Designing a minibinder against an actinomycete sigma factor

The binder covers a largely helical face of an actinomycete sigma factor, where a patch of aromatic and small nonpolar side chains is bordered by histidines and charged residues. All structures and binding outcomes here are computed predictions, not measurements.

Target sequence: MTGSTVAQAITRAHHEQRARVVAGLARRFDDLDVAEEATAEAFVAAAERWPREGVPSNAGGWFVTTATRKGIDRLRRESQREARHQAAHIICRVRWR

Starting binder: SEEEEIIEKEAEKLYEKLSKLAKENPKEAAKEAKKIQESLAEEIKKDPKNYLAQSMFFLIALIIQVLSKENPEFKEALEEERKKNQ

Computed backbone of the complex, before any changes:
Amino acid sequence: MTGSTVAQAITRAHHEQRARVVAGLARRFDDLDVAEEATAEAFVAAAERWPREGVPSNAGGWFVTTATRKGIDRLRRESQREARHQAAHIICRVRWR
Amino acid sequence: SEEEEIIEKEAEKLYEKLSKLAKENPKEAAKEAKKIQESLAEEIKKDPKNYLAQSMFFLIALIIQVLSKENPEFKEALEEERKKNQ
Repeated sequence: MTGSTVAQAITRAHHEQRARVVAGLARRFDDLDVAEEATAEAFVAAAERWPREGVPSNAGGWFVTTATRKGIDRLRRESQREARHQAAHIICRVRWR
Repeated sequence: SEEEEIIEKEAEKLYEKLSKLAKENPKEAAKEAKKIQESLAEEIKKDPKNYLAQSMFFLIALIIQVLSKENPEFKEALEEERKKNQ
């Protein structure tokens, strides 16, 4: 197997894995922005851990699990922020009668 | 796309360089691989949404896994290198 063929296979596997992760998260959260933010946060987690700890034997699976958790946490934070925004908006209307 | 072509070319260059070095000097290949991994990790931290940095960071990880399966001496050297810097 030539080096070019191995490199092409690695590149293809990476592209397919990333696309699968982002698409899966987008379907789960019904929000592409959340999926991309979760993916970015998972990359930060990997960047903090993989150089010291080594690459997980199932890097793709690790990524899915990590990005899913980040997306869930983000949606929880956004839901809480929206509730506070709506509450503030209602209070403002009452004061302006 | 232009970014995909750049990534593919850089991945090919990186794999060929590390593969050759791993055969000649596994300890030096491990040091180089870890250095590249750390450099890309810093790029991710600076700009987590950068598609090129994300792609290259993941690609170096896959290259390391492939080389570790193909070259037991490289795998052992890499494990030793990580112990030094933990």

Binder helix 1 lies along the target's first helix, and binder helix 2 covers target F43 through P51. Helix 3 runs between them, placing F57 and F58 against target W50, while R82 on helix 4 reaches target P51 and G54. Mutations always refer to the binder, and each design is made from the best design so far.

True or false: the E4->M, L62->P design would bind the target better than the starting binder.

Prediction: False, it would underperform, and the starting binder stays. Where E4 only grazes target H15, methionine lies against T11, R12 and H15. Proline still meets target I10, as leucine does, but binder S55 loses its hydrogen bond to target H14. Proline lacks a backbone NH and may distort helix 3, outweighing the added contact.

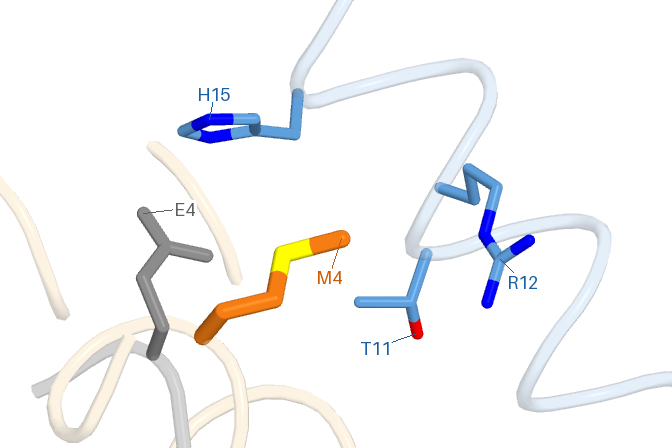
E4->M beside target T11, R12 and H15, with the old side chain gray, the new one orange and target residues blue. Here and below, any dashes link polar atoms that lie close in one sampled model; only those that persist from model to model count as bonds in the text.

Relative to the starting binder, is S55->Q, Q65->N expected to bind more tightly or more loosely?

Prediction: Tighter, and both mutations carry forward. Both positions in helix 3 keep their partners: 55 hydrogen-bonds to target H14, while 65 touches target V55 and hydrogen-bonds to the P56 backbone. Binder Y15 gains target A7 and I10, though binder E12 lets go of target S4. These shifts do not clearly explain the gain.

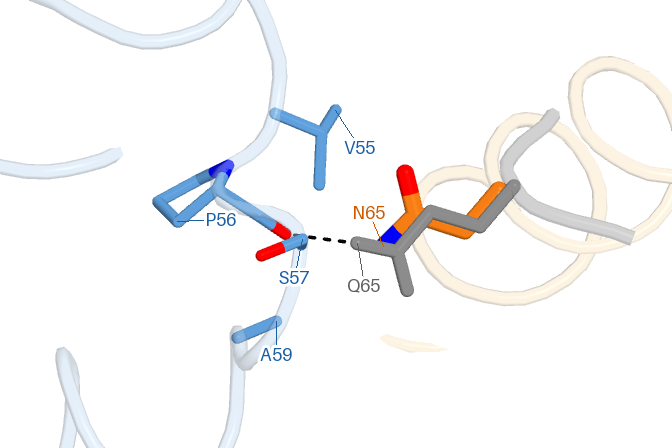
Q65->N beside target V55, P56, S57 and A59.

Is it correct to expect Q37->K, E38->M to outperform the best design so far?

Prediction: Incorrect; it does far worse and is dropped. In helix 2, Q37 rests against target P51 and E38 just brushes it, but the variant cannot be placed reliably. A charged lysine may suit this nonpolar spot poorly, although the methionine could also be responsible.

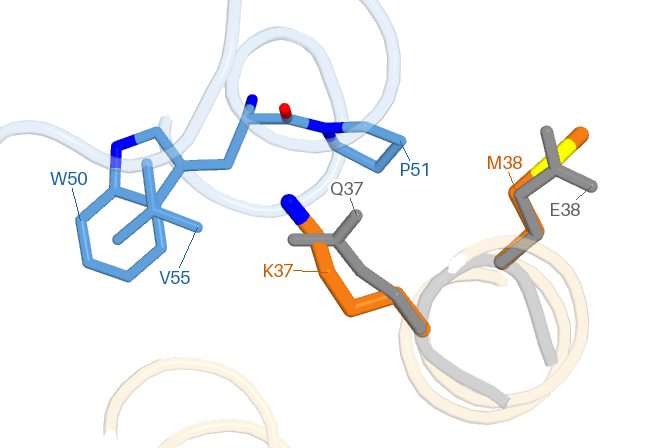
Q37->K and E38->M laid onto the earlier design's pose, near target W50, P51 and V55.

True or false: Q37->F, N65->L would bind better than the best design so far.

Prediction: False, the two would roughly tie, so neither mutation is kept. Phenylalanine extends the contact at 37 from target P51 to W50 and V55, natural partners for an aromatic ring. Leucine touches target V55 and S57 but cannot make asparagine's hydrogen bond to the P56 backbone. A gain and a loss may be cancelling.

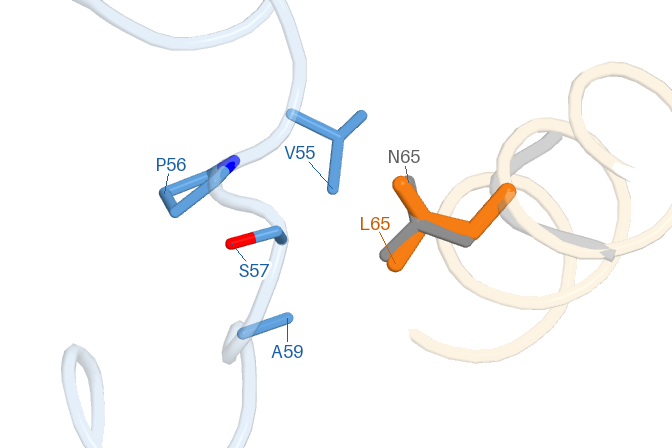
N65->L beside target V55, P56, S57 and A59.

Is A11->V, Q54->L, R82->Y expected to bind more tightly or more loosely than the best design so far?

Prediction: Much more loosely, and it is set aside. A11 skims target T11, whereas valine reaches A7 and I10. Leucine keeps the contact of Q54 with target F43, and tyrosine adds target P51 and E53 to the G54 contact of R82. However, binder E8, Y15 and E16 all lose contacts. The valine may displace helix 1, or the polar groups at 54 and 82 may be missed.

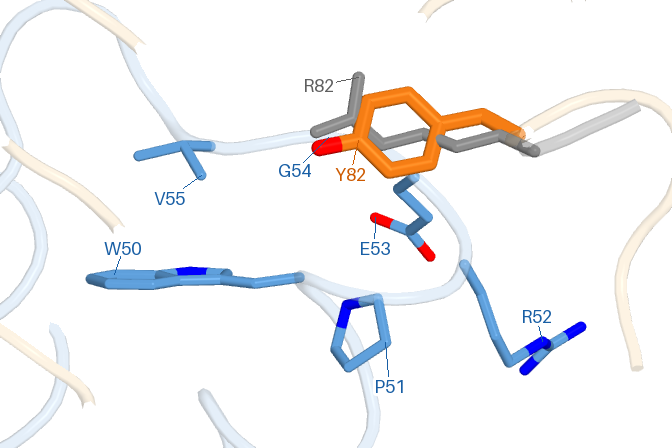
R82->Y beside the target segment from W50 to V55.

Is it correct to expect A61->W, R82->I to outperform the best design so far?

Prediction: Incorrect; it falls far behind and is discarded. A61 in helix 3 fits against target W50 and V55, and R82 touches target G54, but the variant has no dependable binding arrangement. Tryptophan probably overfills the alanine's space, though losing the arginine may contribute.

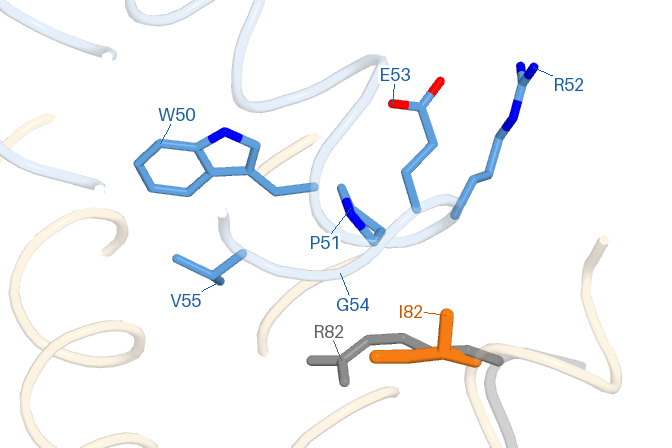
R82->I beside the target segment from W50 to V55.

True or false: E8->G, E38->D, Q55->R would bind better than the best design so far.

Prediction: False, they would be about level, and nothing carries forward. Glycine gives up most of the contact between E8 and target T11, while aspartate is as marginal at target P51 as glutamate. Arginine stays against target H14, now hydrogen-bonding through the backbone. These positions appear fairly tolerant.

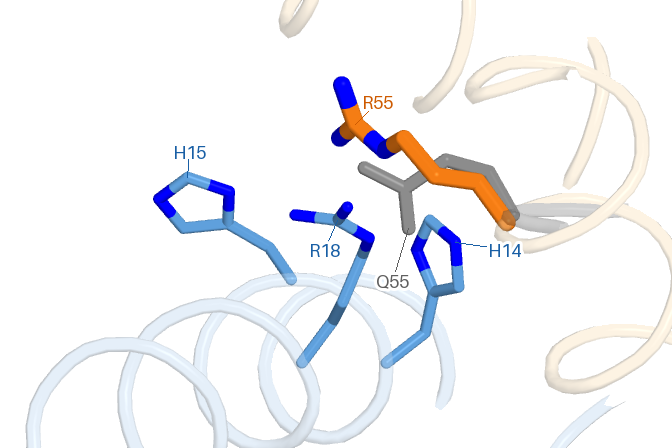
Q55->R beside target H14, H15 and R18.

Is A41->F, I63->P expected to bind more tightly or more loosely than the best design so far?

Prediction: Far more loosely, so it is dropped. A41 in helix 2 faces target A47 and I63 meets target I10, but no credible complex emerges for the variant. Either mutation could be the cause: a ring may not fit where two alanines meet, and proline may kink helix 3.

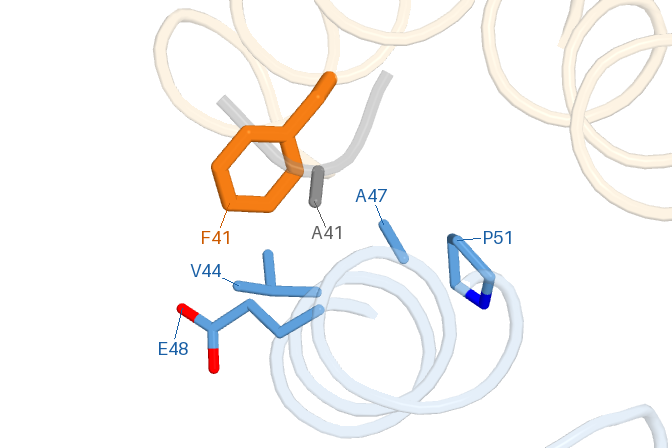
A41->F beside target V44, A47, E48 and P51.

Is it correct to expect F57->K, I63->D to outperform the best design so far?

Prediction: Incorrect; it is much worse and is not kept. F57 nestles among target F43, A46, A47 and W50, while I63 covers target I10. The variant's placement is uncertain, plausibly because both mutations put charges on nonpolar surfaces, where shedding water is costly.

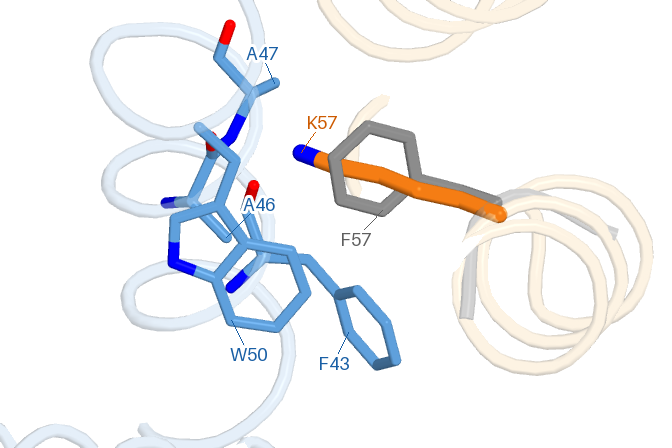
F57->K laid onto the earlier design's pose, near target F43, A46, A47 and W50.

True or false: F57->P, R82->F would bind better than the best design so far.

Prediction: False, it would underperform badly, and it is discarded. Again there is no trustworthy complex. Proline removes the ring beside target W50 and probably strains helix 3, while phenylalanine replaces the arginine at target G54. Their effects cannot be separated.

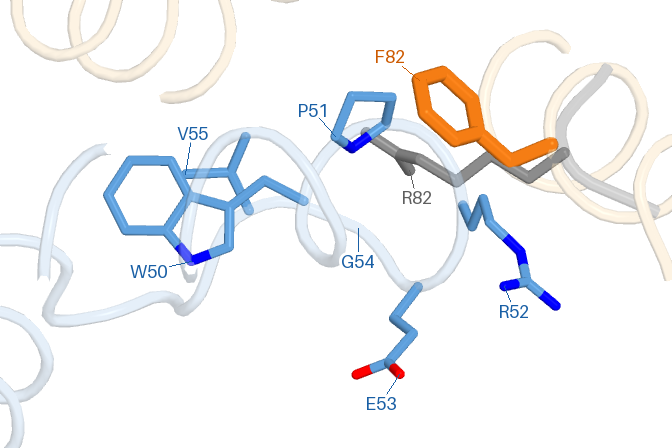
R82->F laid onto the earlier design's pose, near target W50 through V55.

Is E12->R, E16->A, Y51->R expected to bind more tightly or more loosely than the best design so far?

Prediction: More loosely, so it is set aside. Position 12 still touches target A7, but alanine loses the contact of E16 with target G3 and its hydrogen bond to the S4 backbone. Y51 lies against target R18; arginine there forms a salt bridge with target E36 but brings positive charge close to R18. Repulsion and lost hydrogen bonds, including that from binder Q55 to target H14, may outweigh the bridge.

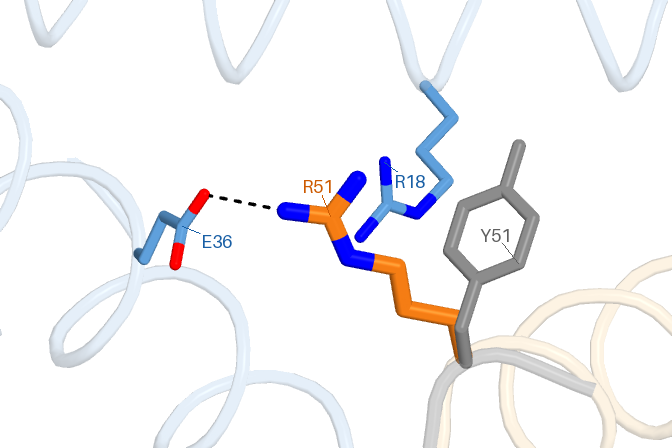
Y51->R beside target R18 and E36.

Is it correct to expect K45->H, Q54->K, L59->Q to outperform the best design so far?

Prediction: Incorrect; it trails by a wide margin and is dropped. K45 lies along target A47 and E48, Q54 meets target F43, and L59 lightly contacts target I10, T11 and H14. The variant cannot be positioned with confidence. It loses a positive charge near target E48 and adds one near target R18, and either might hurt.

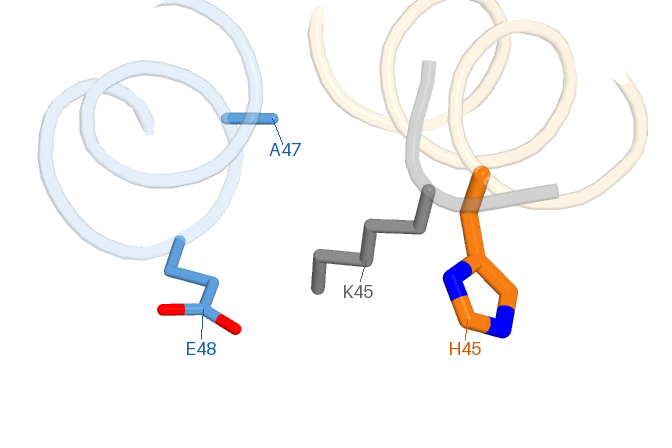
K45->H laid onto the earlier design's pose, near target A47 and E48.

True or false: Q54->F, Q55->S would bind better than the best design so far.

Prediction: False, it would do far worse, and it is not kept. The glutamines contact target F43 and H14 respectively, but the variant finds no reliable arrangement. Serine at 55 hydrogen-bonds to H14 in the starting binder, so suspicion falls on 54, where a bulky nonpolar ring may fit poorly.

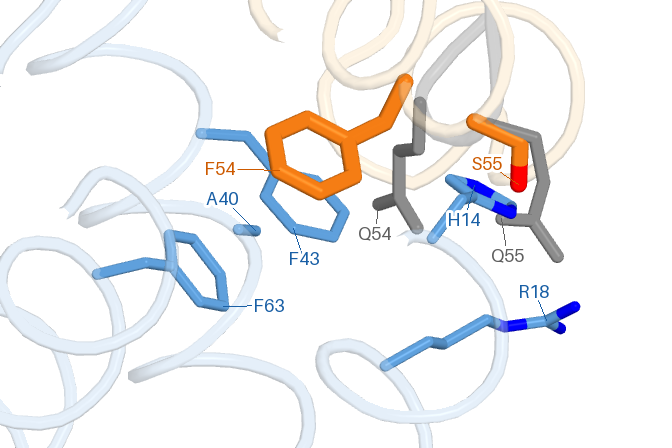
Q54->F and Q55->S among target H14, R18, A40, F43 and F63.

Is L59->S, V66->I expected to bind more tightly or more loosely than the best design so far?

Prediction: Neither; affinity roughly matches, and the best design so far stays. Serine retains only a faint contact with target I10, but leucine's contacts are already light, so there may be little to lose. Isoleucine at 66 covers target I10 as valine does.

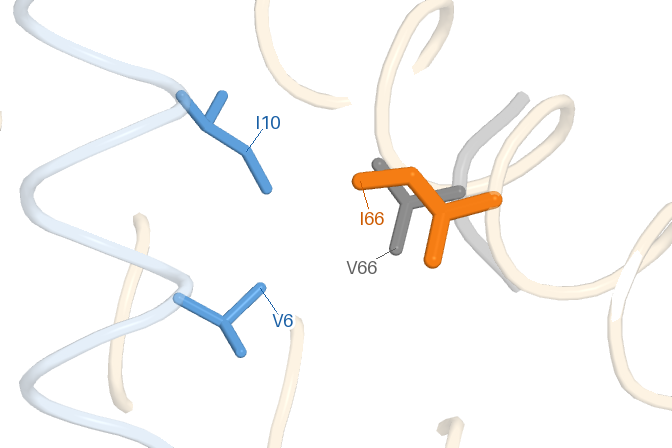
V66->I beside target V6 and I10.

Is it correct to expect Q55->S, L59->I to outperform the best design so far?

Prediction: Correct; it outperforms it, and both mutations carry forward. Serine keeps the hydrogen bond to target H14, and isoleucine sits firmly against target I10 and H14, which leucine only skims. Binder E12 also regains its hydrogen bond to target S4. The differently branched side chain at 59 may fit better, and the result strengthens the earlier suspicion of Q54->F.

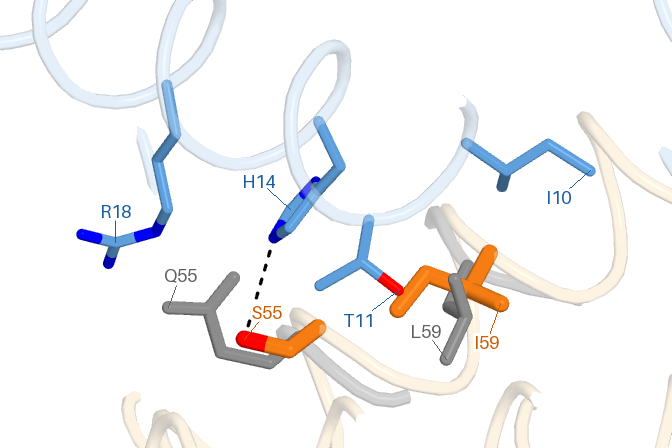
L59->I and Q55->S beside target I10, T11, H14 and R18.

True or false: Q37->F, I44->V, I60->A would bind better than the best design so far.

Prediction: True, it would, and all three are kept. Phenylalanine again spreads from target P51 to W50 and V55, this time with binder N65 retained. The smaller valine preserves isoleucine's contacts with target F43, V44 and A47, and position 60 has no lasting target contact either way. The added aromatic surface is a plausible cause, though it is not tested alone.

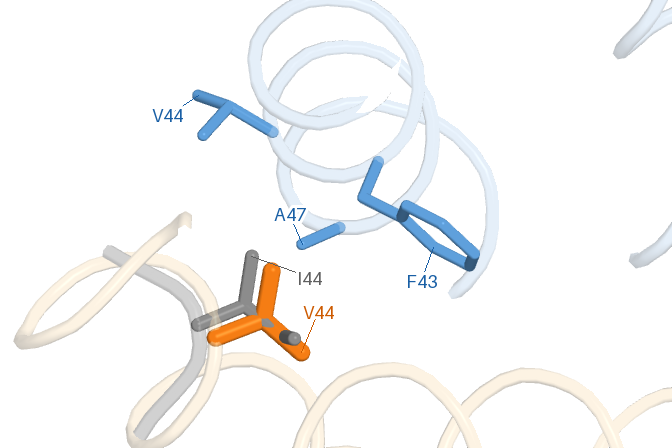
I44->V beside target F43, V44 and A47.

Is I7->L, E38->Q expected to bind more tightly or more loosely than the best design so far?

Prediction: Neither; it is about on par and is not adopted. In helix 1, I7 rests on target H15, while leucine only grazes H15 and T11. Position 38 remains at the fringe of target P51. Both seem peripheral.

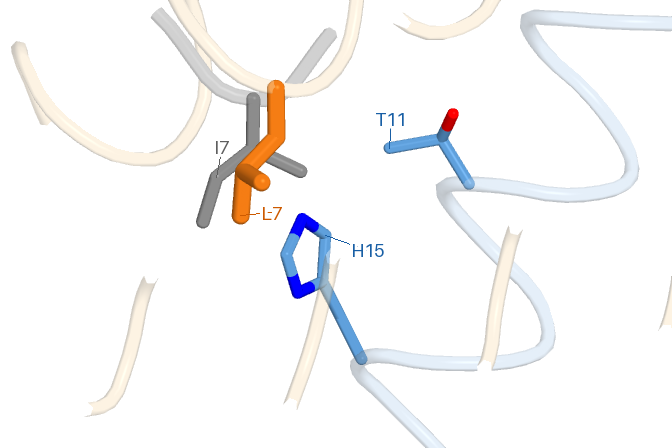
I7->L beside target T11 and H15.

The best design overall carries Q37->F, I44->V, L59->I, I60->A and Q65->N, with position 55 back to serine. It is predicted to bind far better than the starting binder, with a confidently modelled interface.

Final binder: SEEEEIIEKEAEKLYEKLSKLAKENPKEAAKEAKKIFESLAEEVKKDPKNYLAQSMFFIAALIINVLSKENPEFKEALEEERKKNQ

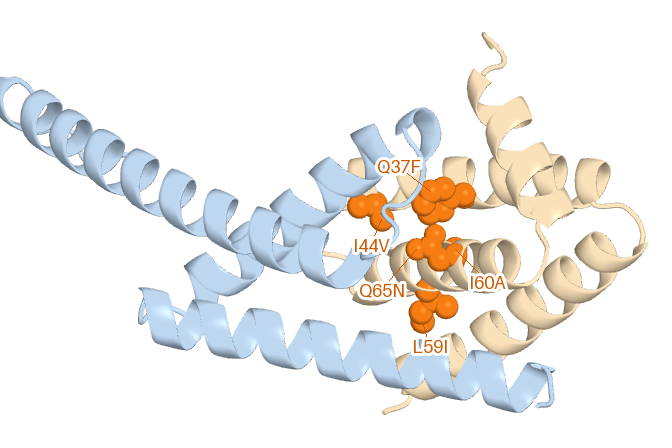
The final complex, with the target pale blue, the binder pale orange and side chains that differ from the start as orange spheres.

The predictions favor a nonpolar core. Binder F37, F57 and F58 surround target W50, small side chains at 41 and 61 allow a close approach, and valine suffices at 44. Aliphatic residues at binder 59, 62, 63 and 66 cover target I10. Around that core they favor hydrogen bonding, from binder E12, Y51, Q54, S55 and N65 to target S4, H15, R18, H14 and the P56 backbone respectively, along with a salt bridge from binder K49 to target E37.

They disfavor proline in helix 3, bulk at the two alanines, charge in the core and positive charge near target R18. Every design replacing binder Q54 or R82 is also predicted to bind far worse. Each of these warnings rests on mutations made in combination, so none is established singly.